# Nanobody swaps against a CBM-cenC domain-containing protein

The nanobody covers a surface of β-strands and adjoining loops on a CBM-cenC domain-containing protein from Erwinia tracheiphila. This surface mixes aromatic and aliphatic side chains with polar and charged ones. All structures and binding effects described here are computed predictions, with no experimental measurement behind them.

Target sequence: MEEKIMTKNLVTNGDFENGLTGWGYSGEPPVVLKEDGISFIRIPAGTFLTQDISPLTIGGKYTFSIKAKASGGFDPNGVMSTRSYNDSTNHEIEPITGEFNVFSSIHSAKVDIKTQIFMLNQGVDQIDGVYLDITNIQFYEN

Starting nanobody: QVQLVESGGGLVQVGGSLRLSCVVSGSDGDLEYIGWYRQAPGKRREMVADIIIGPSIRYAGSVKGRFTISRDNAKKTSYLQMNNVKPEDTGVYYCRLIGESNYWGQGTQVTVSS

Here is the predicted structure of the unmutated complex.
């Protein structure tokens, strides 16, 4: 039986149990909400959320994973991104209204400095609220 | 105070080229996001191309291979080079800056004629 080695999640406060601690954002502070025992951040249109993470191992493969849903009147387009100097991975997402789903991407690190994770609500319409709700944010080496 | 001013729009023939400019004033430091969006009559405003710091460039599928976004940080200006334009490219083109806040320009009209 193969022993599984648990890898460390490099994201802090990815479940928003400590409010916005550790998170950068554009614009006004996004709100943290709790529904059915799940804490999540609600990102309005044109807002990004970001966190600096520890230096990566060159050649390492990492999983960036989130749970996200849409809320309000329209389903927003979103982007989840891993960014270093000239070394980025972008993944467009289309969350479903009212239902958290898992979205993930694989980043193969070419550099080991100044890595950020980045999540953007690309919505443009403000009618009826175009929100991207995110929780369970993880970034770990495979 | 941050302001975005688009220019370079106008009438262009199908298959032709046009270069749009977006001058950003009142912003300090590097910009985390600069993008171009367009709105055709009766349609929602949609992303055409953007640059995310670190530097990652994205294009809408309908313009990939025909349009090129760029940025000159010294001039605080973004450009959208539009080549081989199609009637479907007709619309108002807006630049968008996301930083301390979410900013839009007033737009510049592009009309593709046959």
């Amino acid at each position: 039986m193969e022993e599984k080695i648990m890898t460390k999640n490099l994201v802090t406060n990815g479940d928003f149990e400590n409010g916005l601690t550790g998170w950068g954002y554009s614009g006004e502070p996004p709100v943290v909400l709790k529904e059915d025992g799940i804490s999540f951040i609600r990102i309005p249109a044109g807002t990004f959320l970001t966190q600096d993470i520890s230096p990566l191992t060159i050649g390492g493969k990492y999983t960036f994973s989130i749970k996200a849903k849409a809320s309000g009147g329209f389903d927003p387009n979103g982007v989840m991104s891993t960014r270093s100097y000239n070394d980025s991975t972008n993944h467009e997402i289309e969350p479903i209204t009212g239902e958290f789903n898992v979205f993930s991407s694989i980043h193969s690190a070419k550099v080991d400095i100044k890595t950020q994770i980045f999540m953007l609500n690309q919505g443009v319409d403000q009618i009826d609220g175009v929100y991207l709700d995110i929780t369970n944010i993880q970034f770990y080496e495979n | 105070q941050v302001q975005l001013v688009e220019s370079g729009g106008g009438l262009v023939q199908v298959g032709g080229s046009l270069r749009l400019s977006c001058v950003v004033s009142g912003s300090d430091g590097d910009l985390e996001y600069i993008g171009w969006y367009r709105q055709a009559p009766g349609k929602r405003r949609e992303m055409v191309a953007d640059i995310i710091i670190g530097p990652s460039i994205r294009y809408a599928g309908s313009v990939k291979g025909r349009f090129t976004i760029s940025r000159d940080n010294a001039k605080k200006t973004s450009y959208l080079q539009m080549n081989n334009v199609k009637p479907e490219d007709t619309g108002v083109y807006y630049c968008r800056l996301i930083g301390e806040s979410n900013y839009w320009g007033q737009g510049t009209q592009v009309t593709v004629s046959s």

Residues are numbered sequentially along each chain, not by an antibody scheme. Every swap is in the binder, and each trial is built on and compared with the best design so far.

Trial 1. I52V, P55H and S56L alter CDR2, where I52 rests against target V79 and F118, P55 grazes target S88, and S56 hydrogen-bonds to target N90. The variant ranks worse and is dropped. It has no reliably modelled pose. Leucine cannot make serine's side-chain hydrogen bond, which may contribute, but the swaps are not tested separately.

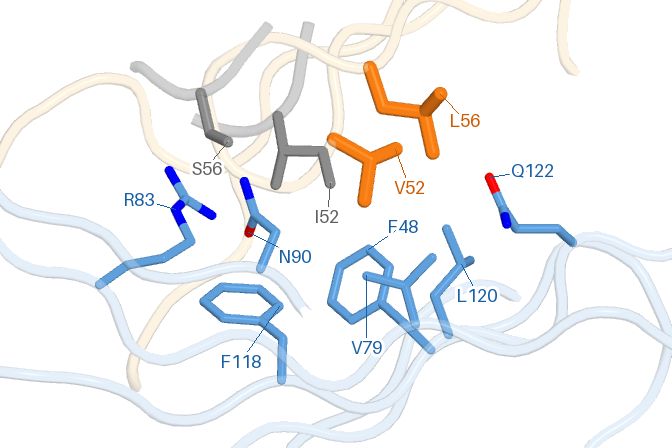
I52V and S56L near target V79, N90 and F118, with old side chains gray, new ones orange and target residues blue. In every panel, a dashed line is a polar contact in that particular model; the text counts only contacts that most of the models share.

Trial 2. N102L replaces a CDR3 asparagine that lies against target G46. Predicted affinity is lower, so the starting design stays. The new contacts are uncertain, but because leucine is similar in size, the loss of the polar amide is a plausible cause.

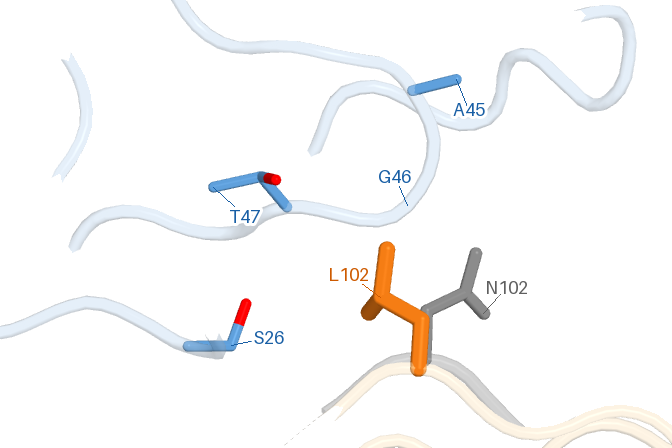
N102L, laid onto the earlier design's pose, beside target S26, A45, G46 and T47.

Trial 3. I52V and I53F in CDR2 accompany S101G in CDR3. Beforehand, I52 contacts target V79 and F118, I53 leans on target R83, and S101 brushes target G27. The predicted effect is strongly positive, and all three swaps are carried forward. F53 settles against target F48, S81, F118 and L120, while V52 and G101 make only light contact. Binder Y37 also gains a hydrogen bond to target Q122. An aromatic ring covering this largely hydrophobic patch is the likeliest explanation, although its share is not isolated.

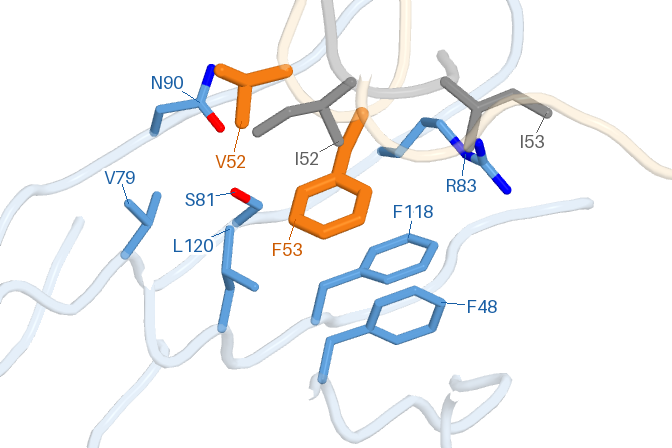
I53F and I52V among target F48, V79, S81, F118 and L120.

Trial 4. L31Q in CDR1 and I57L in CDR2 change residues that have no persistent contact with the target. The pair ranks higher and is kept. Neither new residue engages the target steadily, so the contacts do not explain the gain.

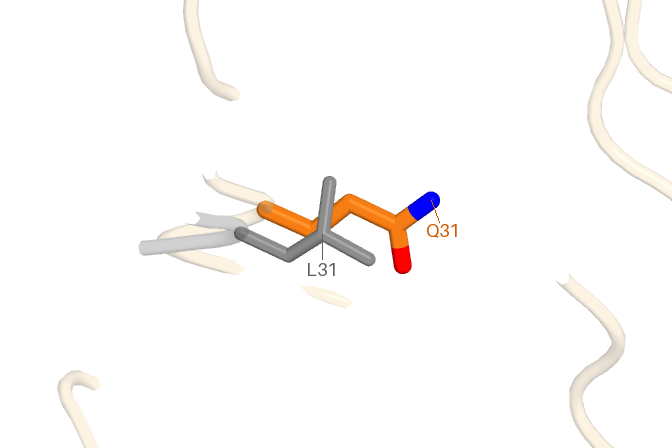
L31Q, with no target residue near enough to be drawn.

Trial 5. F53I removes the ring from target F48, S81, F118 and L120, while N102D puts a charge on a residue that touches target G46 and now hydrogen-bonds to target D125. Predicted affinity is much lower, and neither swap is kept. No dependable pose emerges. Reduced hydrophobic coverage and repulsion between the two aspartates are both possible causes.

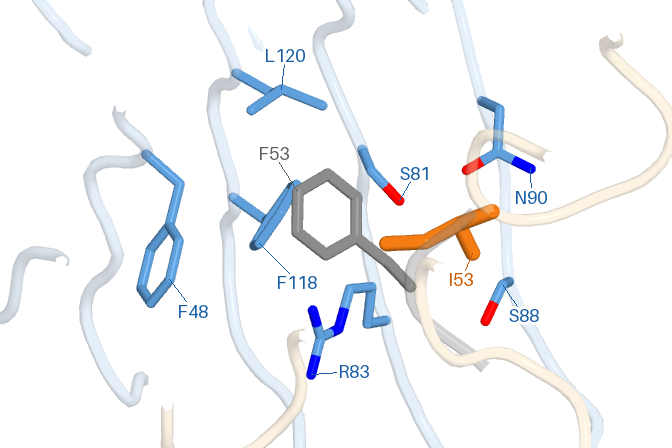
F53I with target F48, S81, R83, F118 and L120.

Trial 6. I98L and N102S both fall in CDR3. I98 sits against target G46, F48 and L120, and N102 contacts target G46 and D125. The variant ranks far worse and is discarded. Its placement is uncertain, but leucine's different branching may fit the hydrophobic patch poorly, and serine may be too short to keep the hydrogen bond.

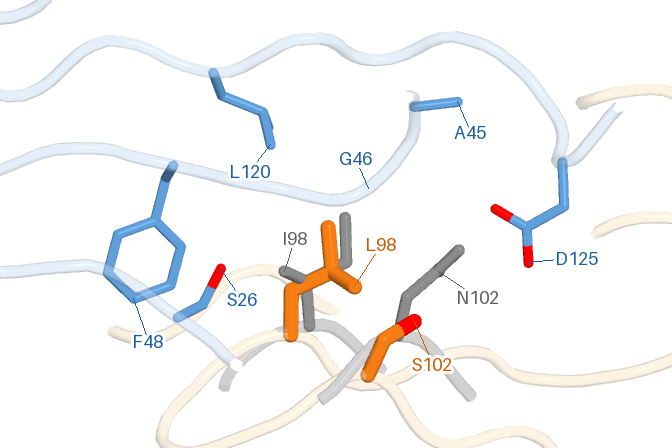
I98L and N102S near target G46, F48, L120 and D125.

Trial 7. P55D replaces a CDR2 proline resting on target N86. The ranking is essentially unchanged, and proline is retained. D55 makes no lasting target contact, which suggests that the contact with this loop contributes little.

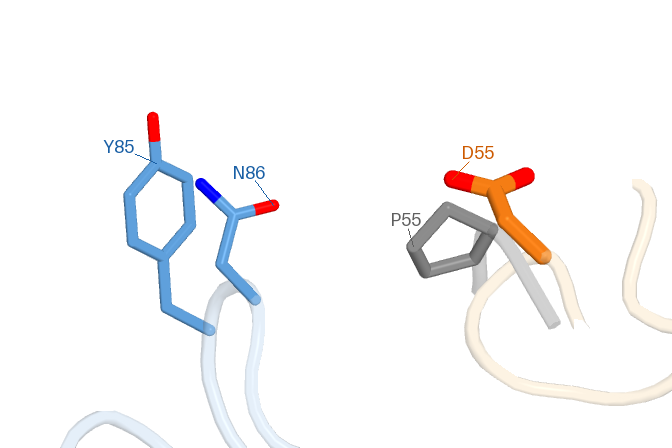
P55D beside target Y85 and N86.

Trial 8. D50E lengthens a CDR2 side chain that hydrogen-bonds to target Q122, and G101A adds a methyl group where CDR3 skims target G27. Together they are predicted to diminish binding sharply and are dropped. The complex cannot be modelled with confidence. Glutamate may overshoot its partner, or alanine may restrict the loop's shape.

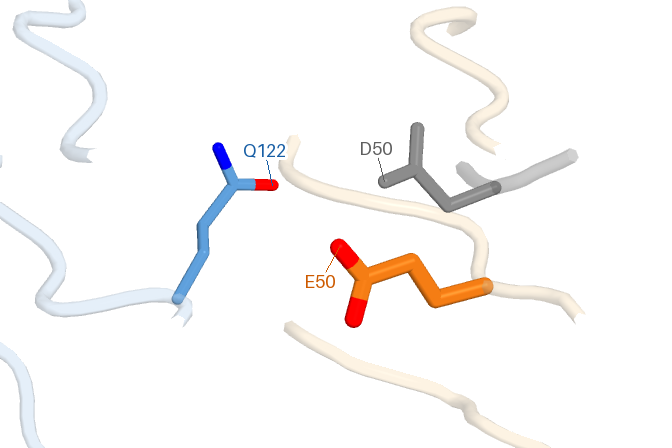
D50E beside target Q122.

Trial 9. S56R, R96Y and G101R span CDR2 and CDR3. S56 hydrogen-bonds to target N90, R96 hydrogen-bonds to the backbone of target Q122 and G123, and G101 lightly touches target G27. This combination ranks far lower and is set aside. With no trustworthy pose the cause is open, but tyrosine is unlikely to reproduce arginine's backbone bonds, and the new arginines may crowd sites that held small residues.

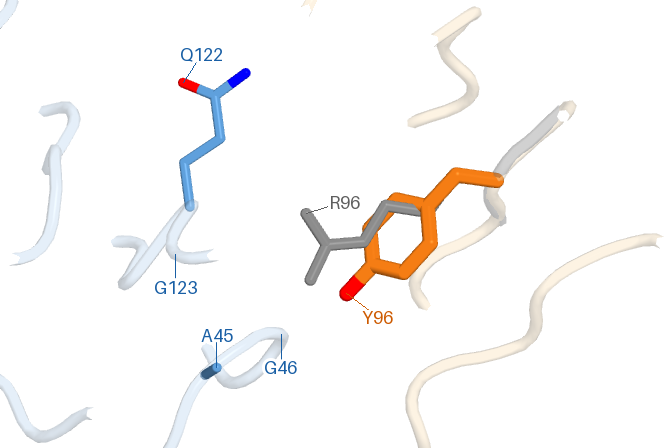
R96Y, laid onto the earlier design's pose, near target Q122 and G123.

Trial 10. F53M, G54Y and R96I change the ring on the hydrophobic patch, a CDR2 glycine grazing target R83, and the arginine bonded to target Q122 and G123. The predicted effect is strongly negative, and none is retained. The binder adopts a different pose, with M53 against target V79, N90 and L120, Y54 just reaching target N90, and I96 just reaching target F48. Losing both the aromatic packing and the backbone bonds probably removes what held the earlier orientation.

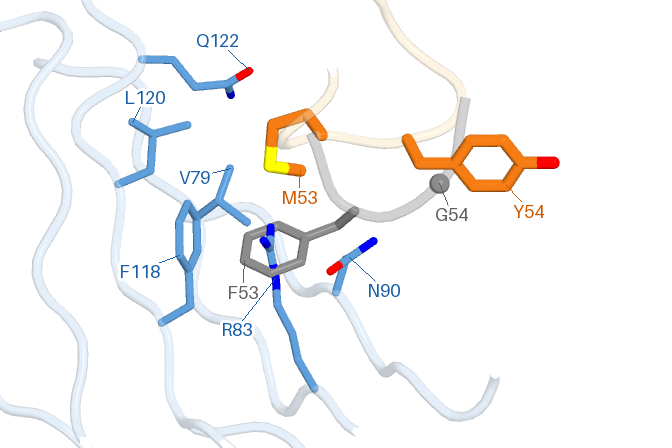
F53M and G54Y near target V79, R83, N90 and L120, with the old binder laid onto the new pose.

Trial 11. D50S, F53P and N102K replace the residues that respectively meet target Q122, the patch around target F48, and target G46 and D125. Predicted affinity is far lower, leaving the best design so far in place. The new contacts are unresolved. Proline may distort CDR2 as well as uncover the patch, and the other swaps may break hydrogen bonds.

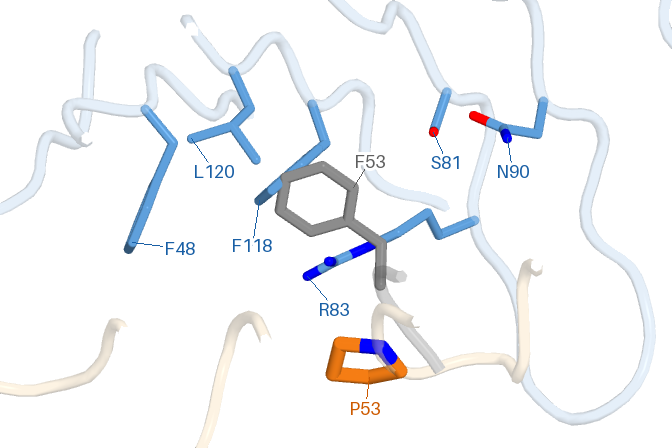
F53P with target F48, S81, F118 and L120.

Trial 12. G99I adds a branched side chain where CDR3 makes slight contact with target S26, G27 and F48. It ranks far worse, so glycine stays. I99 only brushes target S26 and G27. Elsewhere, binder E32 loses its salt bridge to target R83, binder Y33 its packing against target Q122, and binder Y37 its hydrogen bond to the same glutamine. The added bulk appears to disturb the wider interface while gaining nothing locally.

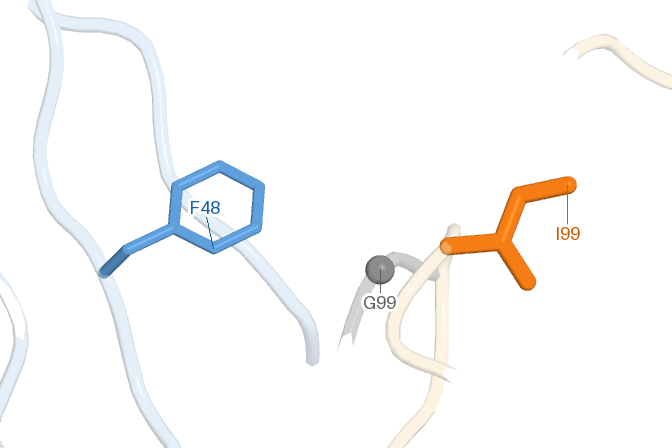
G99I beside target F48.

Trial 13. R58L replaces a CDR2 arginine that lies against target E92, forms a salt bridge with it and hydrogen-bonds to target Q122. The swap is predicted to boost binding and is carried forward. The pose shifts, placing L58 against target R83, S88 and N90. Target R83 now pairs with binder D50 instead of binder E32 and also contacts binder V52, while binder Y33 leaves target Q122 for target F118. Leucine seems to permit a closer fit around the target arginine that outweighs the lost polar bonds.

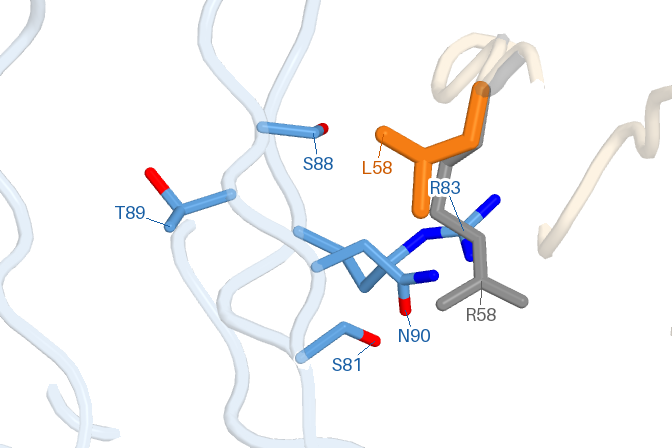
R58L near target R83, S88 and N90, with the old binder laid onto the new pose.

Trial 14. D50R reverses the charge now paired with target R83, and R96Y replaces the arginine bonded to the backbone of target Q122 and G123. The pair ranks much lower and is dropped. No pose is well supported, but repulsion between arginines and loss of the backbone bonds are both reasonable explanations.

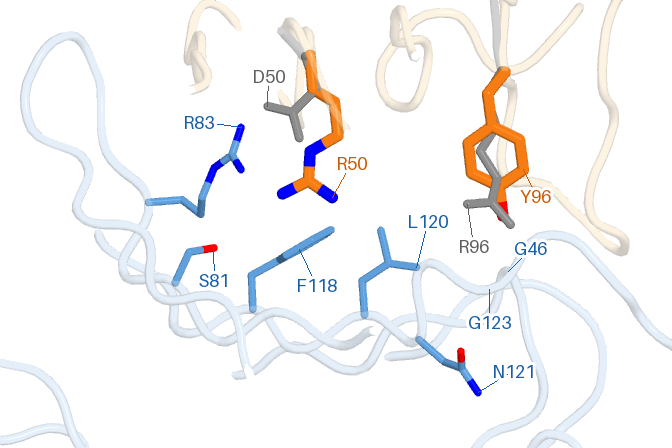
R96Y and D50R, laid onto the earlier design's pose, near target R83, F118, L120 and G123.

Trial 15. S56N enlarges a serine that now hydrogen-bonds to target R83 and S88, and I98V shortens the side chain against target G46, F48 and L120. Predicted affinity is much lower, and both swaps are discarded. The bound arrangement is unclear. Asparagine may not fit serine's bonding geometry, and valine may leave a gap.

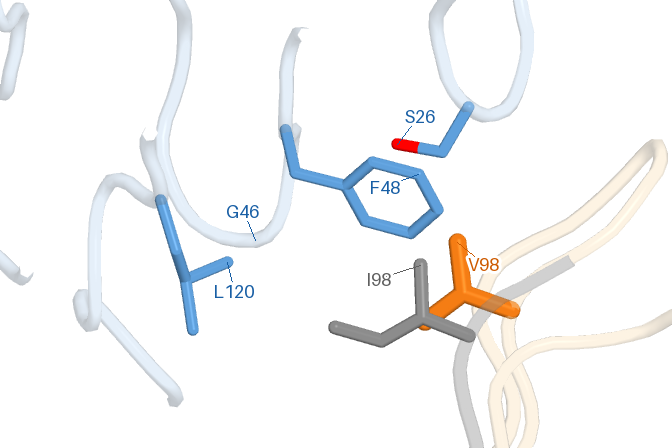
I98V with target S26, G46, F48 and L120.

The best design overall comes from trial 13 and carries L31Q, I52V, I53F, I57L, R58L and S101G. It ranks far better than the start, and its interface is predicted with confidence.

Final nanobody: QVQLVESGGGLVQVGGSLRLSCVVSGSDGDQEYIGWYRQAPGKRREMVADIVFGPSLLYAGSVKGRFTISRDNAKKTSYLQMNNVKPEDTGVYYCRLIGEGNYWGQGTQVTVSS

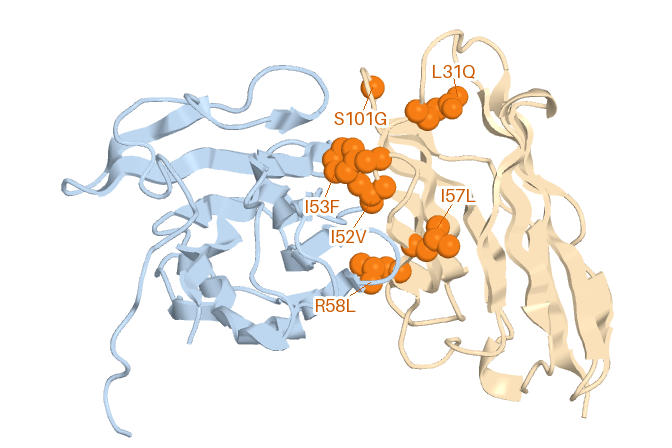
The whole final complex, with the target pale blue, the binder pale orange and side chains that differ from the start as orange spheres.

The predictions favor a binder that covers target F48, F118 and L120 with aromatic and branched side chains, here Y33, V52, F53 and I98. Around target R83, they favor a short acid at binder position 50, a small hydrogen-bonding residue at 56 and leucine over arginine at 58. On the target's loops, binder R96 bonds to the backbone of target Q122 and G123, binder G99 pairs backbone to backbone with target G27, and framework R45 and W104 cover target V124.

The clearest things to avoid, each shown by a single swap, are bulk at binder position 99 and leucine in place of the polar N102. Every variant that replaces binder D50, F53, S56, R96 or I98 also ranks lower, even with conservative swaps, although each carries other changes too. The predictions therefore favor preserving those side chains, whereas binder position 55 appears to allow some variation.